How does a binder hold a surface crowded with aspartates, threonines and serines? Such groups are comfortable in water, and burying them costs energy that new contacts must repay. That was the problem posed by this site on a Calx-beta domain-containing protein from Gammaproteobacteria. All structures and binding outcomes here were computed, not measured.

Target: MSIAADQTNVDEGDTAGFTVSIDQEADEAVVVNFTYSGVAADGSDFTGVASVTIPAGSTTADLDITTINDGIYEGAESFTVSIDSVSGADATVDAANDSAAVTINDAQSAPVQARFVRR

Starting nanobody: QVQLQESGGGLVQAGGSLRLSCAASGSDISIYNMGWYRQAPGKEREFVAGIKHSGRTIYADSVKGRFTISRDNAKNTVYLQMNSLKPEDTAVYYCAVAVDVASPYPLDTPERYDYWGQGTQVTVSS

Numbering runs sequentially along each chain, without an antibody scheme. Mutations always refer to the binder, and the starting nanobody served as the first lead.

The first variant was H53Y+A102S+P104Y. In CDR2, H53 had hydrogen-bonded to target T60; in CDR3, A102 and P104 had only grazed target S21 and A4/N97, respectively. The binder was predicted to grip worse. No reliable pose emerged, so the cause stayed unclear.

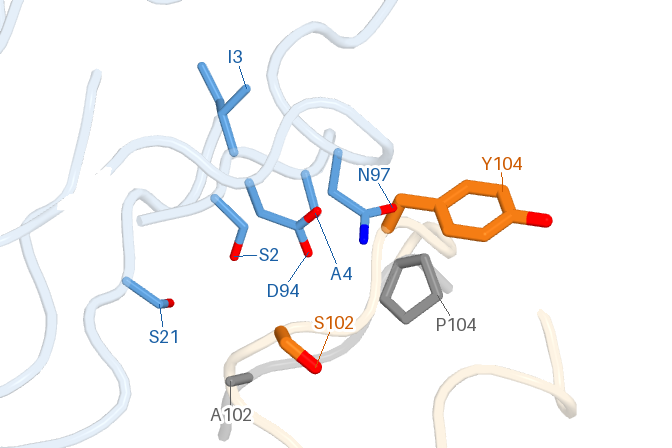
P104Y and A102S near target A4, S21 and N97, with old side chains gray, new ones orange and target residues blue. Here and below, any dashes link polar atoms that lie close in one sampled model; only those that persist from model to model count as bonds in the text.

V101L+A102S+L107Q altered CDR3, where V101 had packed against target T60, A102 had brushed target S21, and L107 had shared a backbone hydrogen bond with target D6. I called it neutral for predicted binding. All three new residues made only glancing contact and that bond disappeared, though binder P104 settled against target A4, perhaps compensating.

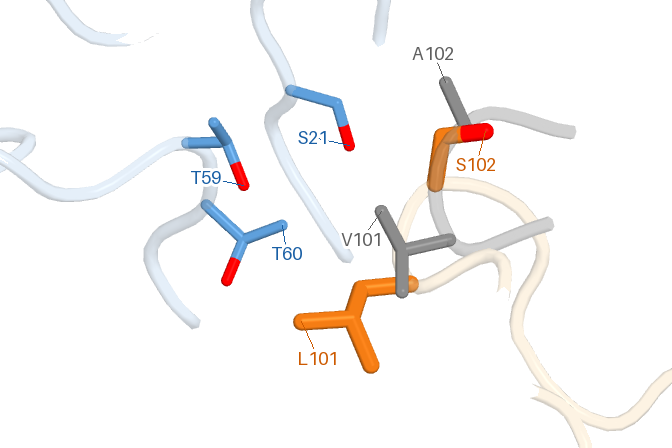
V101L and A102S near target S21, T59 and T60.

S54N+P106L replaced a hydrogen bond donor to target D62 and a proline resting on target T8. It hindered predicted binding severely, leaving no trustworthy pose. Losing proline's rigidity may have loosened CDR3, but S54N could equally have been responsible.

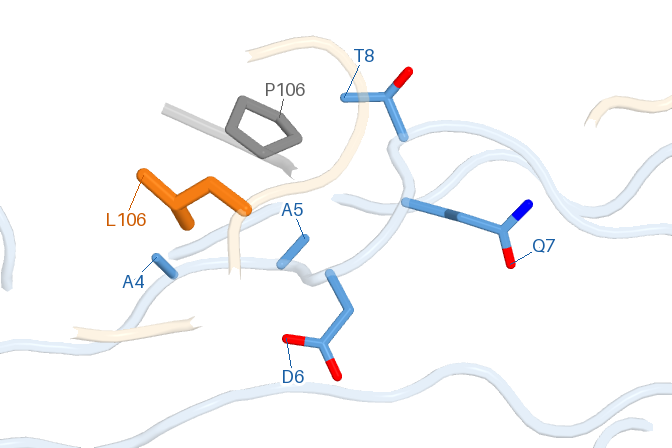
P106L beside target residues A4 to T8.

H53L+V101I changed two residues that met target T60, by hydrogen bonding and packing respectively. The model expected binding to rise, and this became the current lead. L53 packed against target T60, while I101 lay against target T59 and hydrogen-bonded through its backbone to target S21. Threonine's methyl group may have suited these nonpolar neighbors.

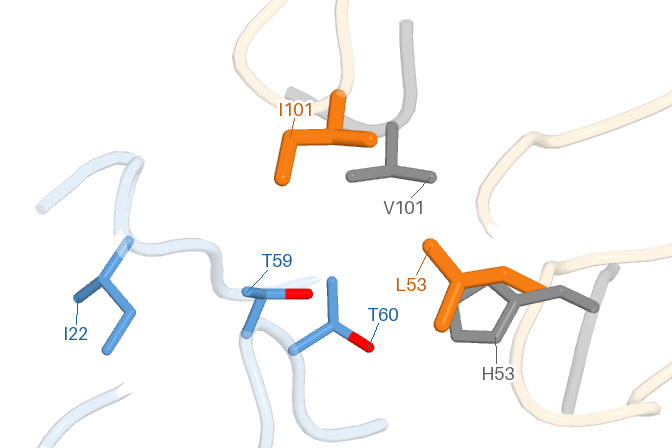
V101I and H53L near target T59 and T60.

In A102H+D108Q, the alanine had skimmed target S2, S21 and N97, while the aspartate had packed against target Q7 and hydrogen-bonded to target T8, including its backbone. Predicted binding appeared greatly diminished, with no dependable pose. Those bonds may have needed a short carboxylate, although the histidine was also suspect.

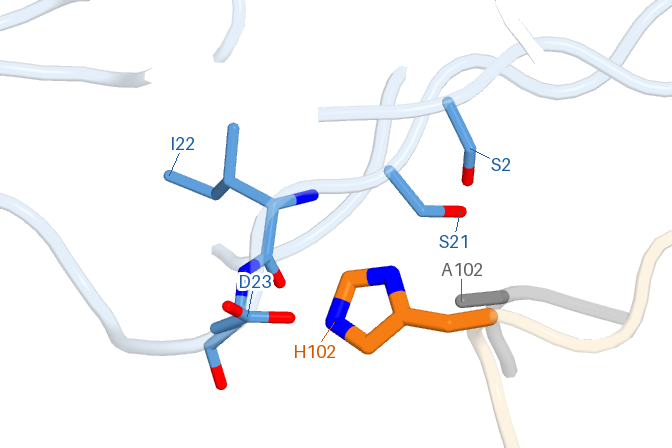
A102H near target S2, S21 and D23.

I58R+P104Q replaced residues lying against target D6/Q7 and N97, respectively. My read was a probable loss in predicted affinity. Both kept their packing, and R58 added salt bridges to target D6 and D64, but binder L53 lost its packing with target T60. Exposed salt bridges may not have repaid the cost of shedding water.

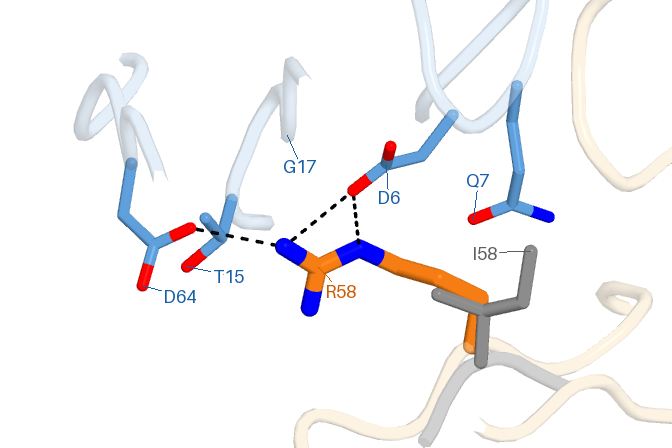
I58R near target D6, Q7 and D64.

Next came L53V+S103E+P106V. L53 had leaned on target T60, S103 had grazed target A4, and P106 had covered target Q7 and T8. The modelled grip was far worse, and the pose was unresolved. Another proline replacement had fared badly, though again with other mutations present.

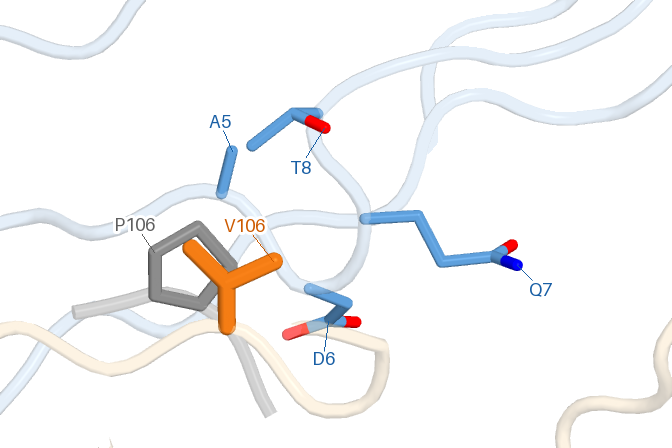
P106V beside target residues A5 to T8.

R56H+Y59F+T109R involved salt bridges from R56 to target D62 and D64, a backbone hydrogen bond from Y59 to target Q7, and T109's light touch on target T8. I called it a predicted loser for binding. F59 kept the backbone bond and R109 packed against target T8, while H56 hydrogen-bonded to target D62 without the salt bridges. Their loss possibly went uncompensated.

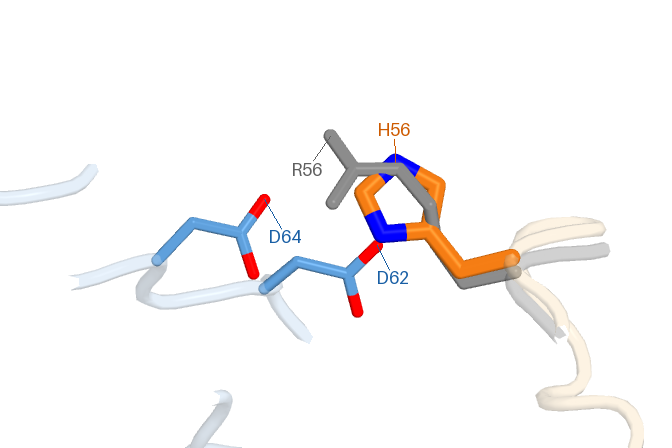
R56H near target D62 and D64.

I58Q+D108H replaced the isoleucine over target D6/Q7 and the aspartate bonded to target T8. Predicted binding suffered badly, and no credible pose remained. This second setback involving D108 suggested that its hydrogen bonds mattered, without isolating them.

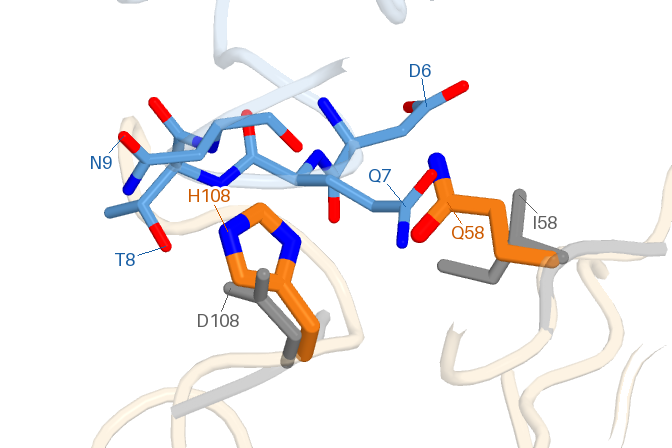
D108H and I58Q, laid onto the earlier design's pose, near target D6, Q7 and T8.

In L53Y+I58L+Y105R, the original residues had packed against target T60, packed against target D6/Q7, and brushed target A4/A5, respectively. The model expected binding to fall. Y53 hydrogen-bonded to target T60 and D62, L58 kept its packing, and R105 found no steady partner. Binder K52 lost its backbone bond to target F18 and its packing with target T19, so CDR2 may have shifted unfavorably.

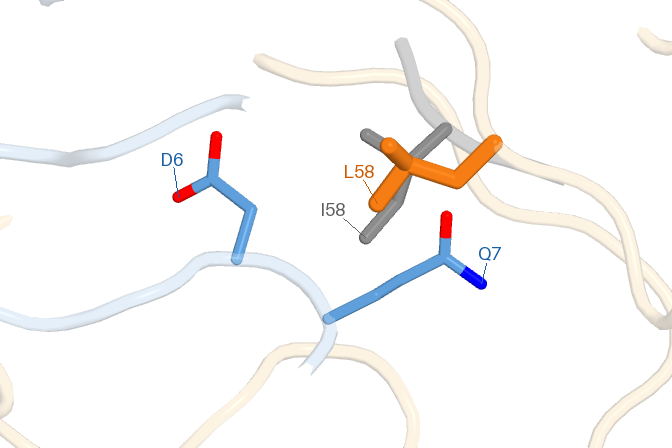
I58L beside target D6 and Q7.

R56P+L107F changed the arginine bridging target D62 and D64 and the leucine whose backbone bonded to target D6. Predicted binding appeared enhanced, making this the current lead. P56 scarcely reached target D62, but F107 packed against target D6 and T19 and paired its backbone with target A5 and D6. Binder D108 also gained a backbone bond to target D6. Closer backbone pairing plausibly outweighed the missing salt bridges.

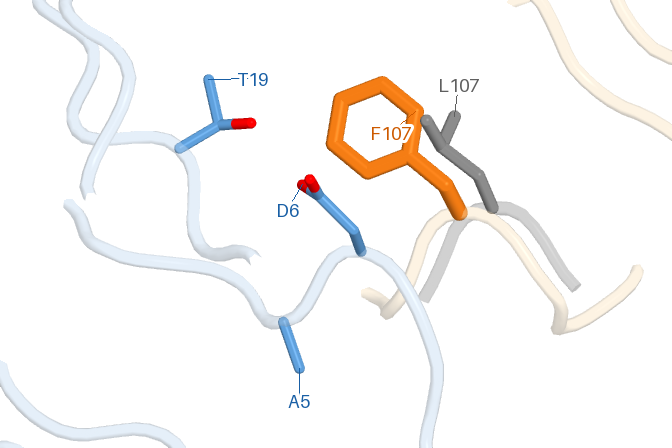
L107F near target A5, D6 and T19.

Before L53H+A102R+Y105R, L53 had only skimmed target T60, A102's backbone had bonded to target S2, and Y105 had grazed target A4/A5. I read a probable gain in predicted affinity and took it as the current lead. R102 packed against target S21 and D23 and hydrogen-bonded to the latter's backbone, while H53 made little contact and R105 none that lasted. Arginine's reach toward this acidic loop seemed the likeliest explanation.

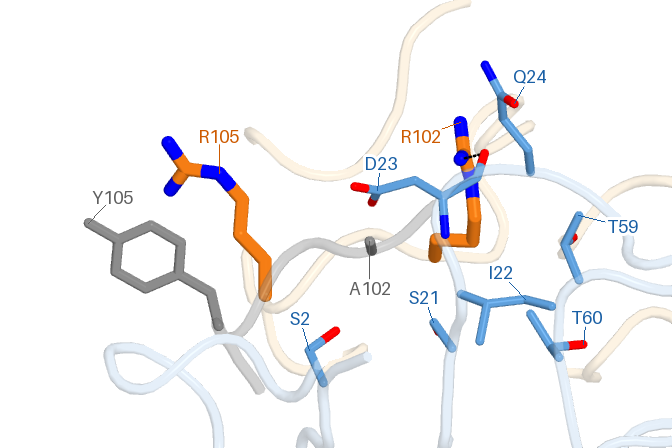
A102R and Y105R with target S21, I22 and D23.

K52R+P56N replaced the proline now against target D62 and a lysine that salt-bridged target D6 and D62 and hydrogen-bonded to target T19 and the F18 backbone. The binder was predicted to grip far worse, with no convincing pose. Arginine preserved the charge, but its broad tip may not have fitted lysine's network; P56N could also have contributed.

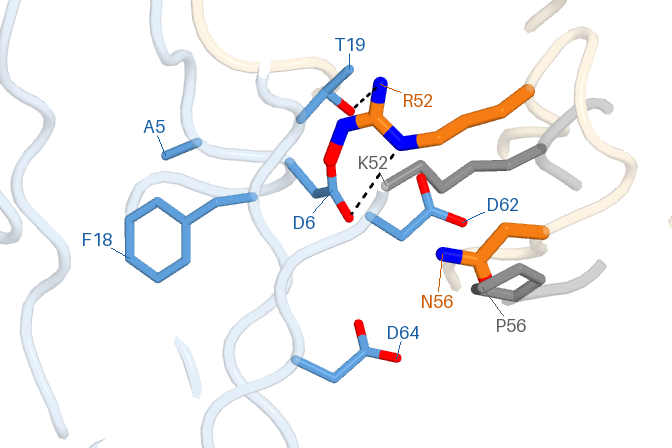
K52R and P56N near target D6, F18, T19 and D62.

H53Y+R102H+P106K altered light contacts with target T60 and A5/D6/T8, along with R102's hold on target S21 and D23. I called it a heavy predicted loser for binding. No pose was reliable enough to interpret, though Y53, H102 and the loss of P106 had each accompanied earlier setbacks.

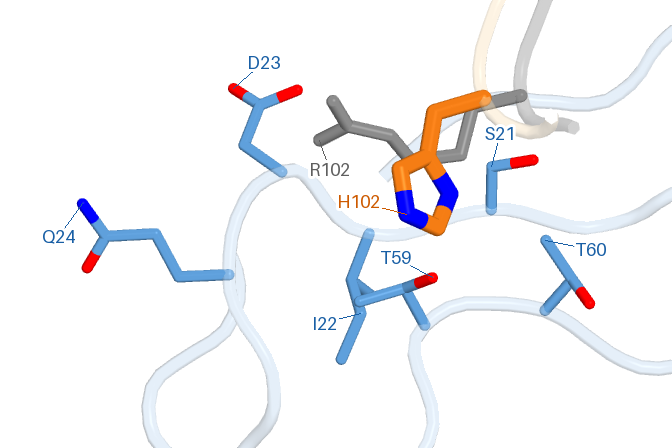
R102H, laid onto the earlier design's pose, near target S21, D23 and Q24.

N33D+V99E+P104M changed two residues without steady target contacts, in CDR1 and CDR3, and a proline that brushed target A4. It helped predicted binding and became the current lead. D33 and E99 stayed out of steady contact, whereas M104 spread across target S2, I3, A4 and N97. Its flexible, nonpolar chain probably suited this patch, although indirect effects of the acids remained possible.

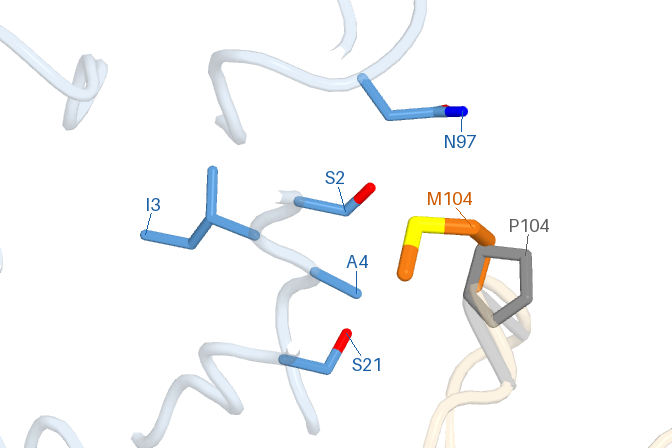
P104M near target S2, I3, A4 and N97.

I58V+R102E replaced the isoleucine over target D6/Q7 and the arginine bonded to the backbone of target I22 and D23. The model expected binding to drop. V58 no longer packed against target D6, and E102 lost those bonds and brought negative charge close to target D23, despite hydrogen-bonding to target T59. Both reduced packing and repulsion plausibly contributed.

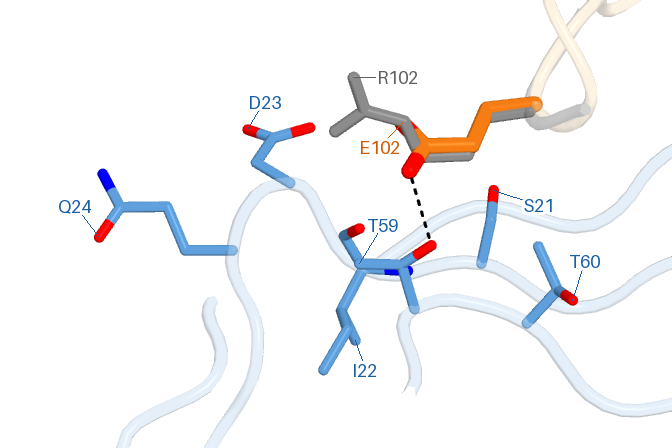
R102E near target I22, D23 and T59.

The best design was therefore the lead produced by N33D+V99E+P104M. It also carried R56P+V101I+A102R+Y105R+L107F, with H53 restored, and was predicted to bind far better than the start, through a confidently modelled interface.

Final nanobody: QVQLQESGGGLVQAGGSLRLSCAASGSDISIYDMGWYRQAPGKEREFVAGIKHSGPTIYADSVKGRFTISRDNAKNTVYLQMNSLKPEDTAVYYCAVAEDIRSMRPFDTPERYDYWGQGTQVTVSS

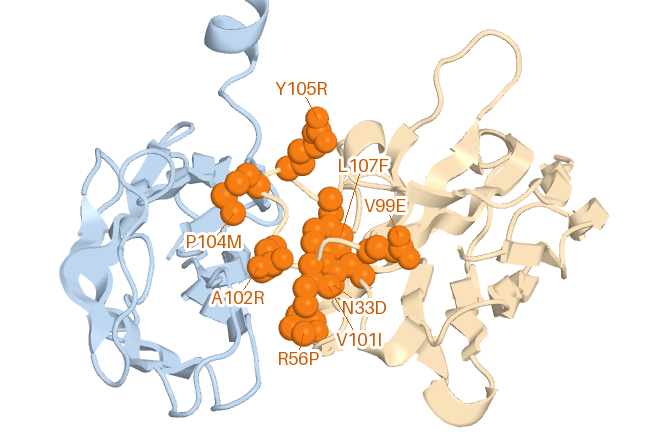
The final complex, with the target pale blue, the binder pale orange and side chains that differ from the start as orange spheres.

Since mutations always came in groups, preferences at single positions remained inferences. In CDR2, the predictions favored K52 between target D6 and D62, S54 bonded to target D62, and I58 over target D6/Q7. Histidine or leucine suited binder position 53, and P56 appeared acceptable without salt bridges. In CDR3, they favored nonpolar I101 against target T60, long, positive R102 at target D23, flexible M104 over target S2 to A4, and aromatic F107 with its backbone paired to target D6. They argued against replacing K52, I58, P106 or D108, against tyrosine at binder position 53 and histidine or glutamate at 102, and against assuming that extra salt bridges would improve binding to this acidic surface.